Client: What chemical problem does this site on the energy transducer TonB from Bradyrhizobium pose?

Consultant: It combines an exposed strand edge, whose backbone offers hydrogen bonds, with a broad nonpolar surface bordered by charged residues. A binder has to displace water from both while leaving the polar groups it covers with partners.

Client: Here is the target: MRFHSYPAGGNGQRGVVRLVFTLGRGGQVLSSHLGGSSGNPTFDARALAMVRQAQPFPAFPSEITQGSMGFSVPVAFVPR

And the starting minibinder, 71 residues long: MSDIEIPVITIKSKDKEEAKFLVKIALKFLSNQKFPPKISISFPVFGGGKEKKVTISSKEEAEKLLKELSQ

Backbone model:
Amino acid sequence: MRFHSYPAGGNGQRGVVRLVFTLGRGGQVLSSHLGGSSGNPTFDARALAMVRQAQPFPAFPSEITQGSMGFSVPVAFVPR
Amino acid sequence: MSDIEIPVITIKSKDKEEAKFLVKIALKFLSNQKFPPKISISFPVFGGGKEKKVTISSKEEAEKLLKELSQ
Repeated sequence: MRFHSYPAGGNGQRGVVRLVFTLGRGGQVLSSHLGGSSGNPTFDARALAMVRQAQPFPAFPSEITQGSMGFSVPVAFVPR
Repeated sequence: MSDIEIPVITIKSKDKEEAKFLVKIALKFLSNQKFPPKISISFPVFGGGKEKKVTISSKEEAEKLLKELSQ
């Protein structure tokens, strides 16, 4: 069991979510999920919401010939 | 500064054409968010195996980067 350590109140520790999503050629979100939790469910939920809120994504230009593109990206939540 | 945590999304690009499309994607992440993310895009610099990393945090910065990559 991972203990809750992300608000390491004295040190400003930050969580990292691994955000996984796939876009189709038309810019549609084919799938999205977490590949890795930050340990903070609020940050996890915010990461997924960012994909939903960014829609619609741009369609692929003709130079990109794949029918879909997969993304697996770190999202670090840091103090401003 | 602010106590509000902001997400920083990091995306690696393998070439300039992919980087241009990734900037367009970043524009969508920068829009319609209560707390917009910062987006770091890295792409290779030929001749050294090194990467250049550009961080954008506004639509204006993203549009400027897209223009630079399109030249």

How do they meet?

Consultant: Every structure and binding effect here is a computer prediction, not a measurement. The binder's first strand pairs with the target's edge, binder I6, V8 and T10 making backbone hydrogen bonds with target V78, A76 and P74. Its first helix lays F21, L22, I25, K28 and F29 across the nonpolar surface. Each candidate is compared with the parent sequence, the best design so far.

Client: What happens with M1->W/V8->Q/F21->W?

Consultant: Computed binding goes down. Binder F21 lies against target P58, A59, F60, P61, I64 and M69. Tryptophan reaches target F71 but leaves P58 and A59, so the larger ring may fit less well. Binder Q8 keeps its backbone bond and W1 stays off the target, while T10 loses its pairing. No substitution can be blamed alone.

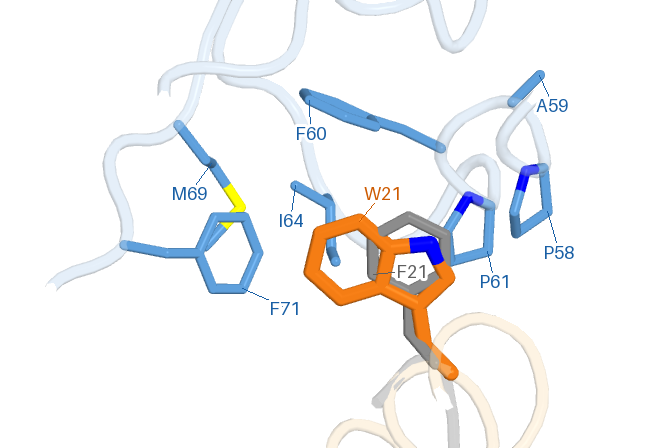
Binder F21->W, with the old side chain gray, the new one orange, and target residues including P58, F60, I64 and F71 blue. Here and below, any dashes link polar atoms that lie close in one sampled model; only those that persist from model to model count as bonds in the text.

Client: And I6->V/P7->S/F21->H?

Consultant: It scores level with the parent sequence, which stays. Histidine keeps most of the phenylalanine's contacts, plausibly because it is also a flat ring. Yet binder V6 loses the bond to target V78, and S7 gives up the proline's contact with target M50 and F77. The contacts don't explain why this costs so little.

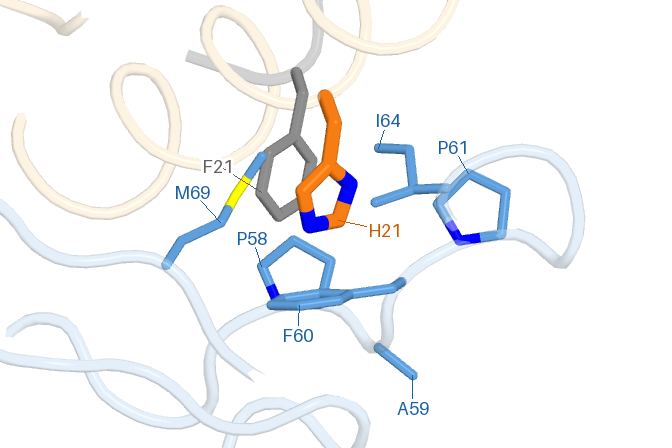
Binder F21->H beside target P58, F60, P61, I64 and M69.

Client: What does K28->I do?

Consultant: The candidate is much less likely to bind, by the model. Binder K28 rests against target A54, P56 and F57 and hydrogen-bonds to the P56 backbone. Isoleucine touches A54, F57 and P58, but its side chain cannot donate that bond. This spot probably suits a long carbon chain with a polar tip.

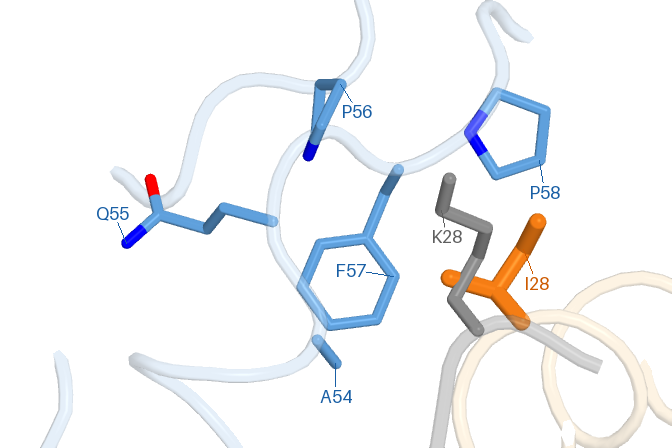
Binder K28->I with target A54, P56, F57 and P58.

Client: How about I4->Q/I6->A/F21->K?

Consultant: It scores far below the parent sequence. The binder cannot be placed reliably, so there are no new contacts to read. Lysine would bring a charge into the oily patch that binder F21 covers, and alanine would shorten the side chain lying against target R80, but these are only possible causes.

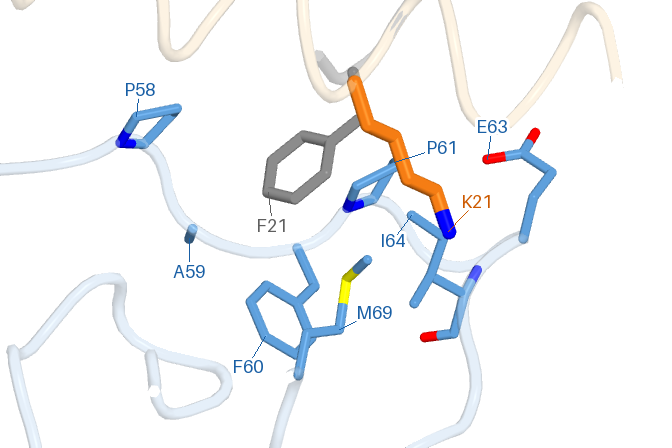
Binder F21->K, laid onto the parent sequence's pose, near target F60, E63, I64 and M69.

Client: What comes of S2->A/I11->Y/F29->V?

Consultant: This is expected to be a weaker binder. Binder F29 spans the target's F21, M50, V51, A54 and F57, whereas valine reaches only A54, probably leaving a nonpolar hollow underfilled. Binder Y11 gains contact with target F71 and V73, and A2 has no lasting partner, but their separate effects are unknown.

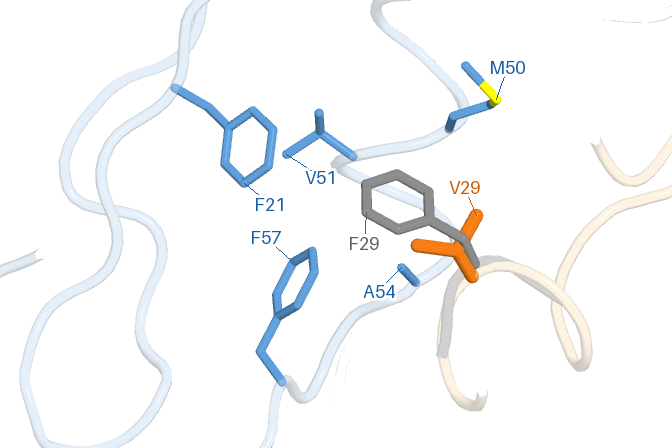
Binder F29->V among target F21, M50, V51, A54 and F57.

Client: And I4->N?

Consultant: Computed binding goes up, and this becomes the parent sequence. Isoleucine only grazes target V78 and R80, while asparagine pairs its backbone with that of R80. Binder S2 and D3 also gain hydrogen bonds to target R46 and R80, and binder I11 settles against target V73. Asparagine may let the loop adopt a shape that extends the strand pairing.

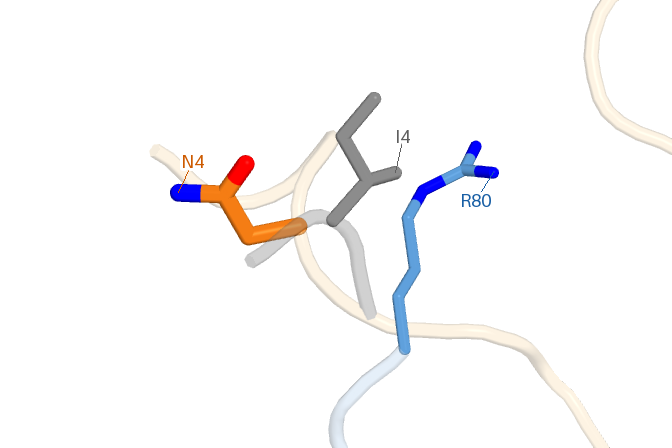
Binder I4->N next to target R80.

Client: What about I11->L/Q33->P/F35->A?

Consultant: Computed binding is about unchanged, so none is kept. Leucine preserves the contact with target V73. Proline drops the glutamine's hydrogen bond and packing with target M50, and alanine removes a ring that merely brushes target R46 and R80. Those loop contacts appear dispensable, at least in this combination.

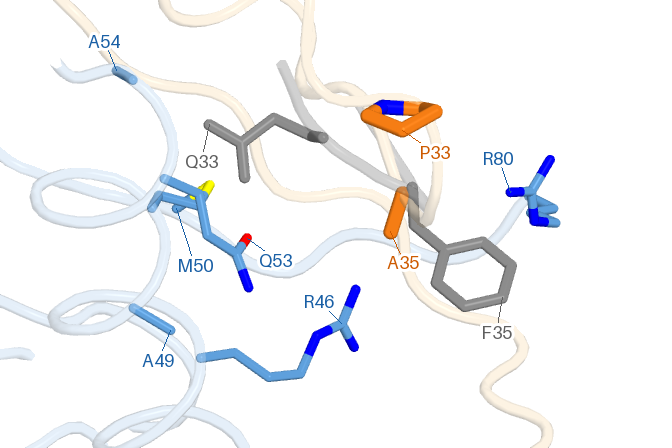
Binder Q33->P/F35->A near target R46, M50, Q53 and R80.

Client: How does T10->W fare?

Consultant: It underperforms in silico. The backbone bond to target P74 survives, and the ring adds contact with target P7, P74 and A76, while binder S2 loses its bond to target R46. More contact need not help: the branched threonine favors strand geometry, and tryptophan may be awkward to accommodate here.

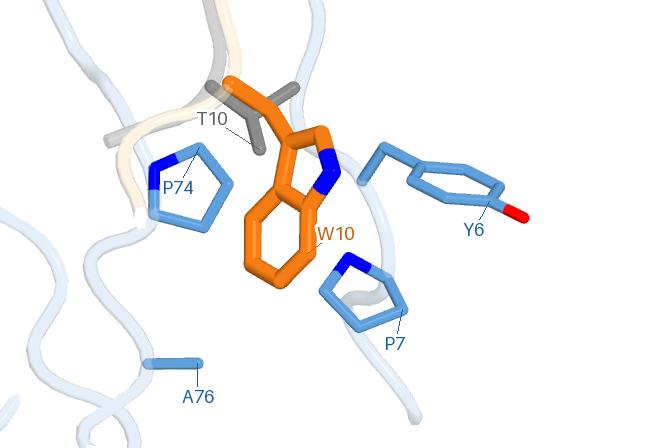
Binder T10->W with target Y6, P7, P74 and A76.

Client: What is the effect of E5->Y/L27->M/K34->V?

Consultant: It outperforms the parent sequence in silico, and all three substitutions are carried forward with N4. Tyrosine keeps the glutamate's contacts with target F43, F77 and V78 and its backbone bond to R46, then adds P79. An aromatic ring plausibly suits those nonpolar neighbors better than a carboxylate. Binder M27 is off the interface and V34 only skims target Q53, so Y5 is the likeliest contributor, though it isn't isolated.

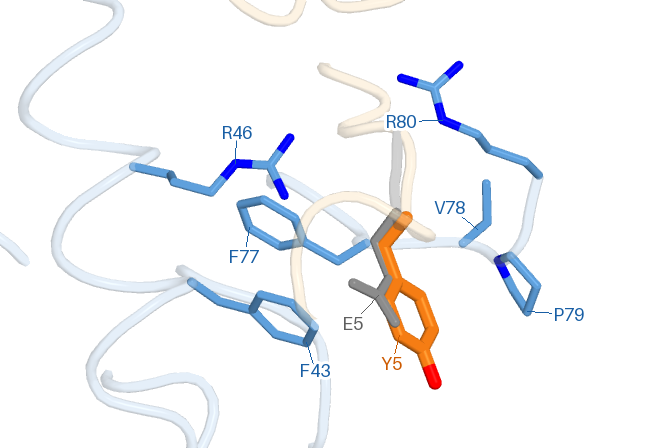
Binder E5->Y beside target F43, R46, F77, V78 and P79.

Client: And S42->N?

Consultant: The candidate is about as likely to bind, by the model, and the parent sequence stands. The position is on the binder's second strand, where neither side chain holds any contact with the target.

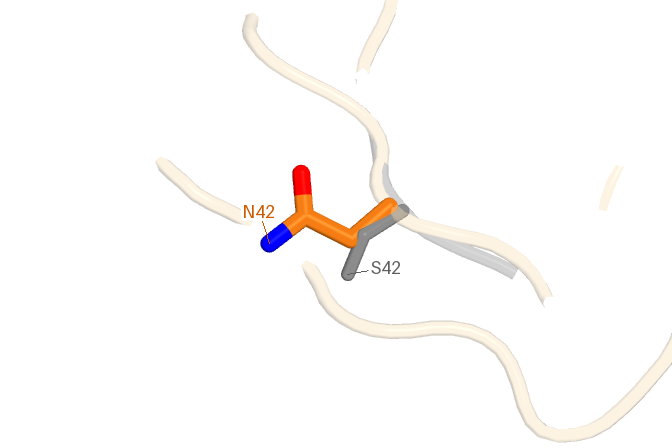
Binder S42->N, with no target residue close enough to draw.

Client: What about T10->W/E18->I/S40->E?

Consultant: It scores below the parent sequence. Binder W10 again lies on target P74 and A76. In the helix, I18 finds target I64 where glutamate has no partner, and binder E40 stays clear of the target. The drop resembles that from tryptophan alone, and the added helix contact doesn't rescue it.

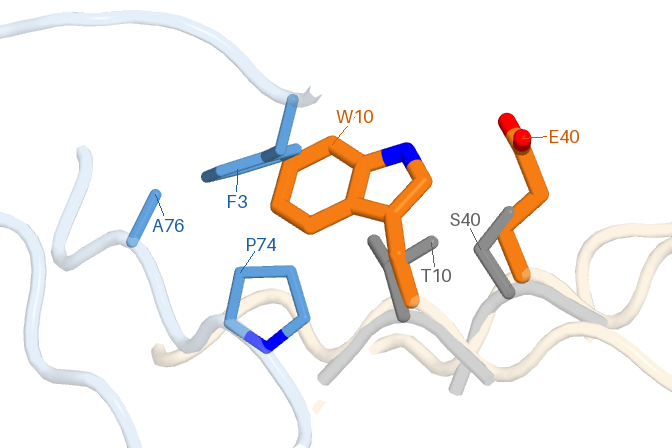
Binder T10->W/S40->E, with target F3, P74 and A76.

Client: How does I6->K/T10->W/G47->I do?

Consultant: Computed binding goes down sharply. Lysine keeps the backbone bond to target V78 but leans on that residue instead of R80. Tryptophan touches target Y6 and P74, and the loop residue I47 touches nothing on the target. Binder S2 and P37 also lose their holds on target R46 and M50. The two strand substitutions are the likelier causes.

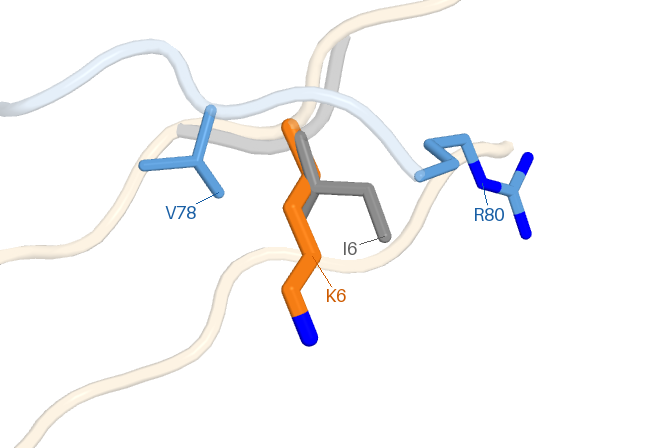
Binder I6->K by target V78 and R80.

Client: And I6->K/T10->W/S42->N?

Consultant: It is expected to be a much weaker binder. Binder K6 now puts its positive charge near target R80, where isoleucine offers nonpolar packing, and W10 sits on target P74 and A76. Since N42 makes no contact and is neutral alone, the strand pair probably accounts for the loss.

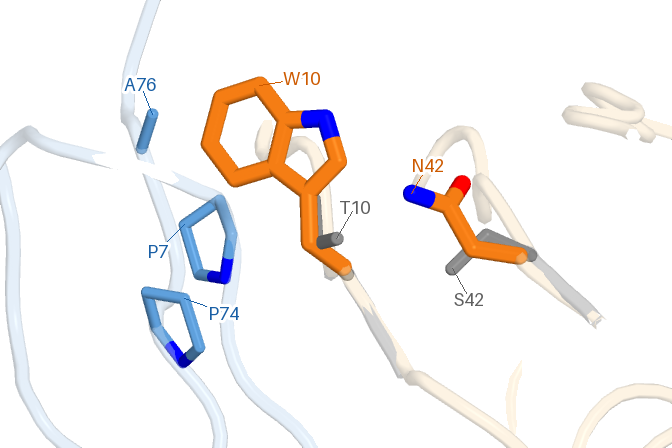
Binder T10->W/S42->N, with target P7, P74 and A76.

Client: What does S40->E do by itself?

Consultant: It performs about like the parent sequence in silico and isn't kept. Neither serine nor glutamate engages the target from this second-strand position, which suggests the decline with T10->W/E18->I/S40->E comes from the other substitutions.

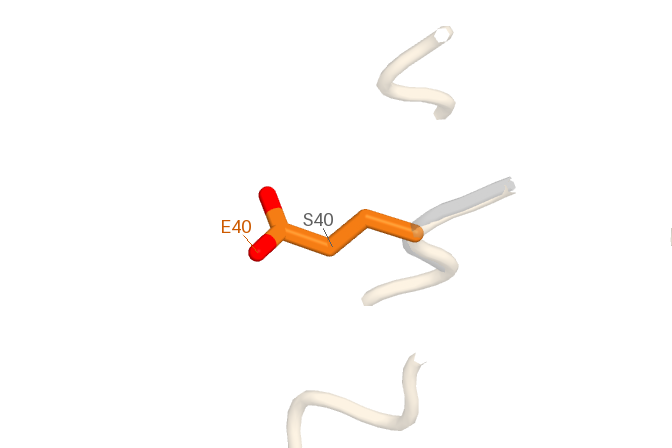
Binder S40->E, with no target residue near enough to show.

Client: What happens with Y5->T/E18->F/I25->F?

Consultant: It underperforms by a wide margin in silico. Threonine adds a hydrogen bond to target R46 but loses P79. Binder F18 gains target I64 and M69, while F25 trades the isoleucine's contacts with target P58 and F71 for target F21. The binder's own F21 comes away from target P58 and A59. Two new rings may crowd the helix face, although the missing tyrosine could matter too.

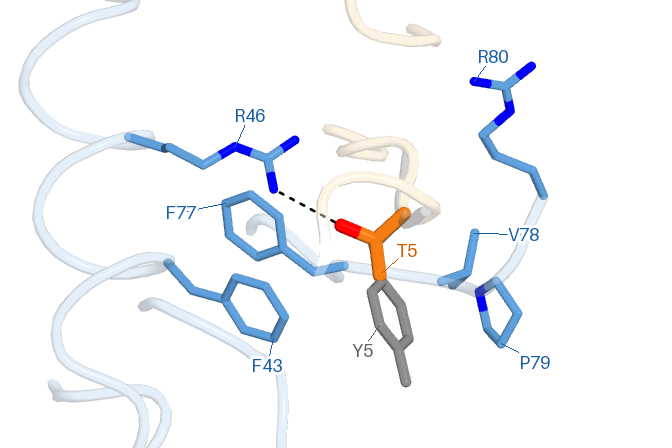
Binder Y5->T among target F43, R46, F77, V78 and P79.

Client: And P7->L/L22->Q/P37->I?

Consultant: By the model, this one is far less likely to bind. Binder L7 keeps target M50 but exchanges F77 for V75, and nearby Y5 loses its bond to target R46. Glutamine hardly reaches target F71, which binder L22 covers, while I37 retains target M50. A shifted strand and poorer nonpolar cover are both plausible reasons. Proline itself may not be essential, given the earlier neutral candidate containing S7.

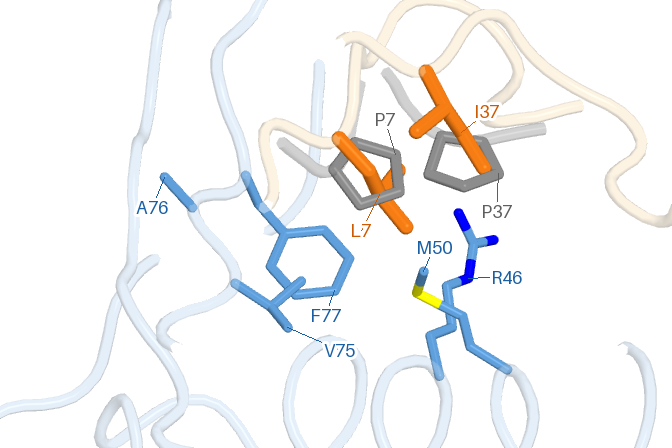
Binder P7->L/P37->I near target R46, M50, V75 and F77.

Client: What about I6->K alone?

Consultant: Computed binding goes down. The backbone bond to target V78 remains, but the packing against R80 disappears. Isoleucine can lie along an arginine's carbon chain, whereas lysine's like charge probably discourages that. The loss is smaller than in the candidates that also carry W10, consistent with both substitutions having a cost.

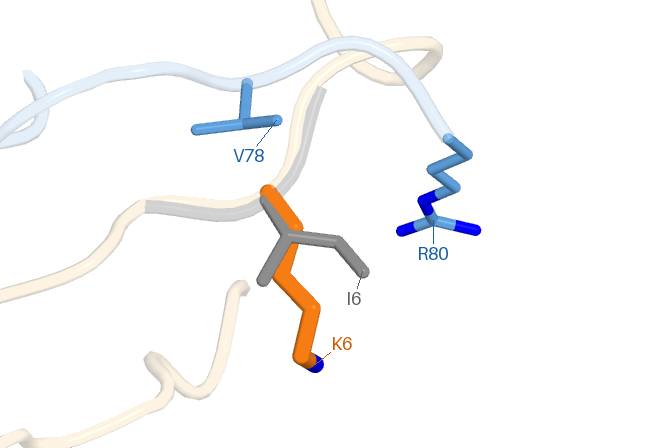
Binder I6->K alongside target V78 and R80.

Client: How does S2->H/E18->W/K28->L fare?

Consultant: It scores far below the parent sequence. Histidine loses the serine's contacts with target T42 and R46. Tryptophan gains target I64 and M69, but binder I9 and T10 lose some of their grip along the strand. Leucine keeps target A54 and F57 without the hydrogen bond to P56. That echoes K28->I, though here the blame may be shared.

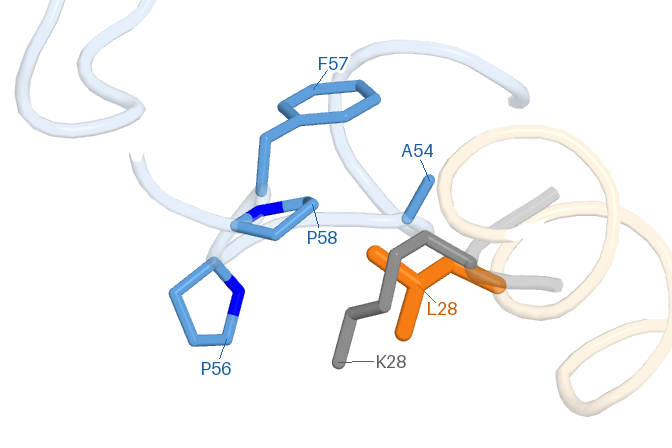
Binder K28->L with target A54, P56, F57 and P58.

Client: And Y5->A/T10->V/E17->G?

Consultant: A much weaker binder is expected. Alanine still touches target F43 and F77 but loses V78 and P79, and binder S2 and N4 lose their bonds to target R46 and R80. Valine preserves the pairing with target P74. Glycine removes a like charge near target E63, but may destabilize the binder's helix. Losing the ring plausibly loosens the binder's N-terminal end, though the effects can't be separated.

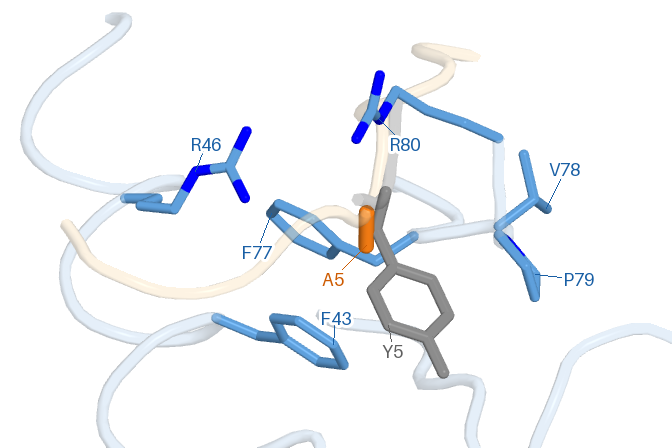
Binder Y5->A beside target F43, R46, F77, V78 and P79.

Client: Which design is best overall?

Consultant: The one carrying I4->N/E5->Y/L27->M/K34->V. It scores far above the starting design, and its interface is predicted with confidence.

Its sequence is: MSDNYIPVITIKSKDKEEAKFLVKIAMKFLSNQVFPPKISISFPVFGGGKEKKVTISSKEEAEKLLKELSQ

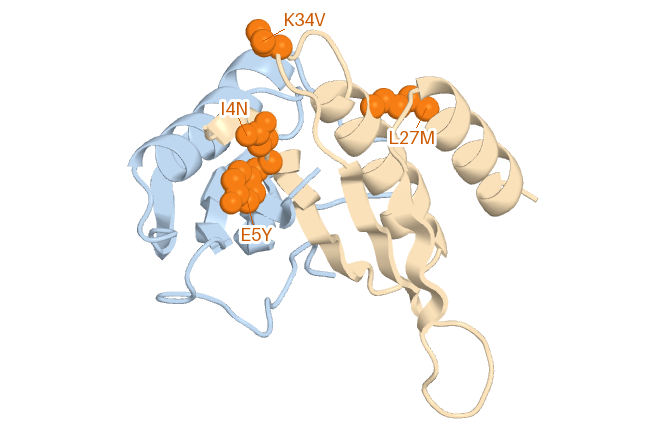
The whole final complex, target pale blue and binder pale orange, with the side chains from I4->N/E5->Y/L27->M/K34->V as orange spheres.

Client: So what does this target want from a binder?

Consultant: The predictions favor a strand paired along the target's edge from P74 to R80, through the backbones of binder positions 4, 6, 8 and 10. Asparagine suits position 4. Tyrosine appears to suit position 5, against target F43, F77 and P79, although it is never changed alone. Position 6 does better with isoleucine than lysine beside target R80, and position 10 with compact threonine than tryptophan. Binder P7 and I9 supply nonpolar cover for target M50.

On the binder's helix, they favor a modest flat ring at 21, aliphatic side chains at 22 and 25, and a phenylalanine filling the space at 29, all inferred from combined substitutions. The most direct evidence there supports lysine at 28, which both packs and hydrogen-bonds to the backbone of target P56.

The things to avoid are a positive charge at 6, a bulky ring at 10 and a purely nonpolar residue at 28, and probably also a charge at 21 or small side chains at 5 and 29. Substitutions at 40 and 42 change little, and no candidate with added nonpolar bulk at 18 improves. Predicted binding is best when side chains fit the nonpolar surface while preserving the hydrogen bonds around it.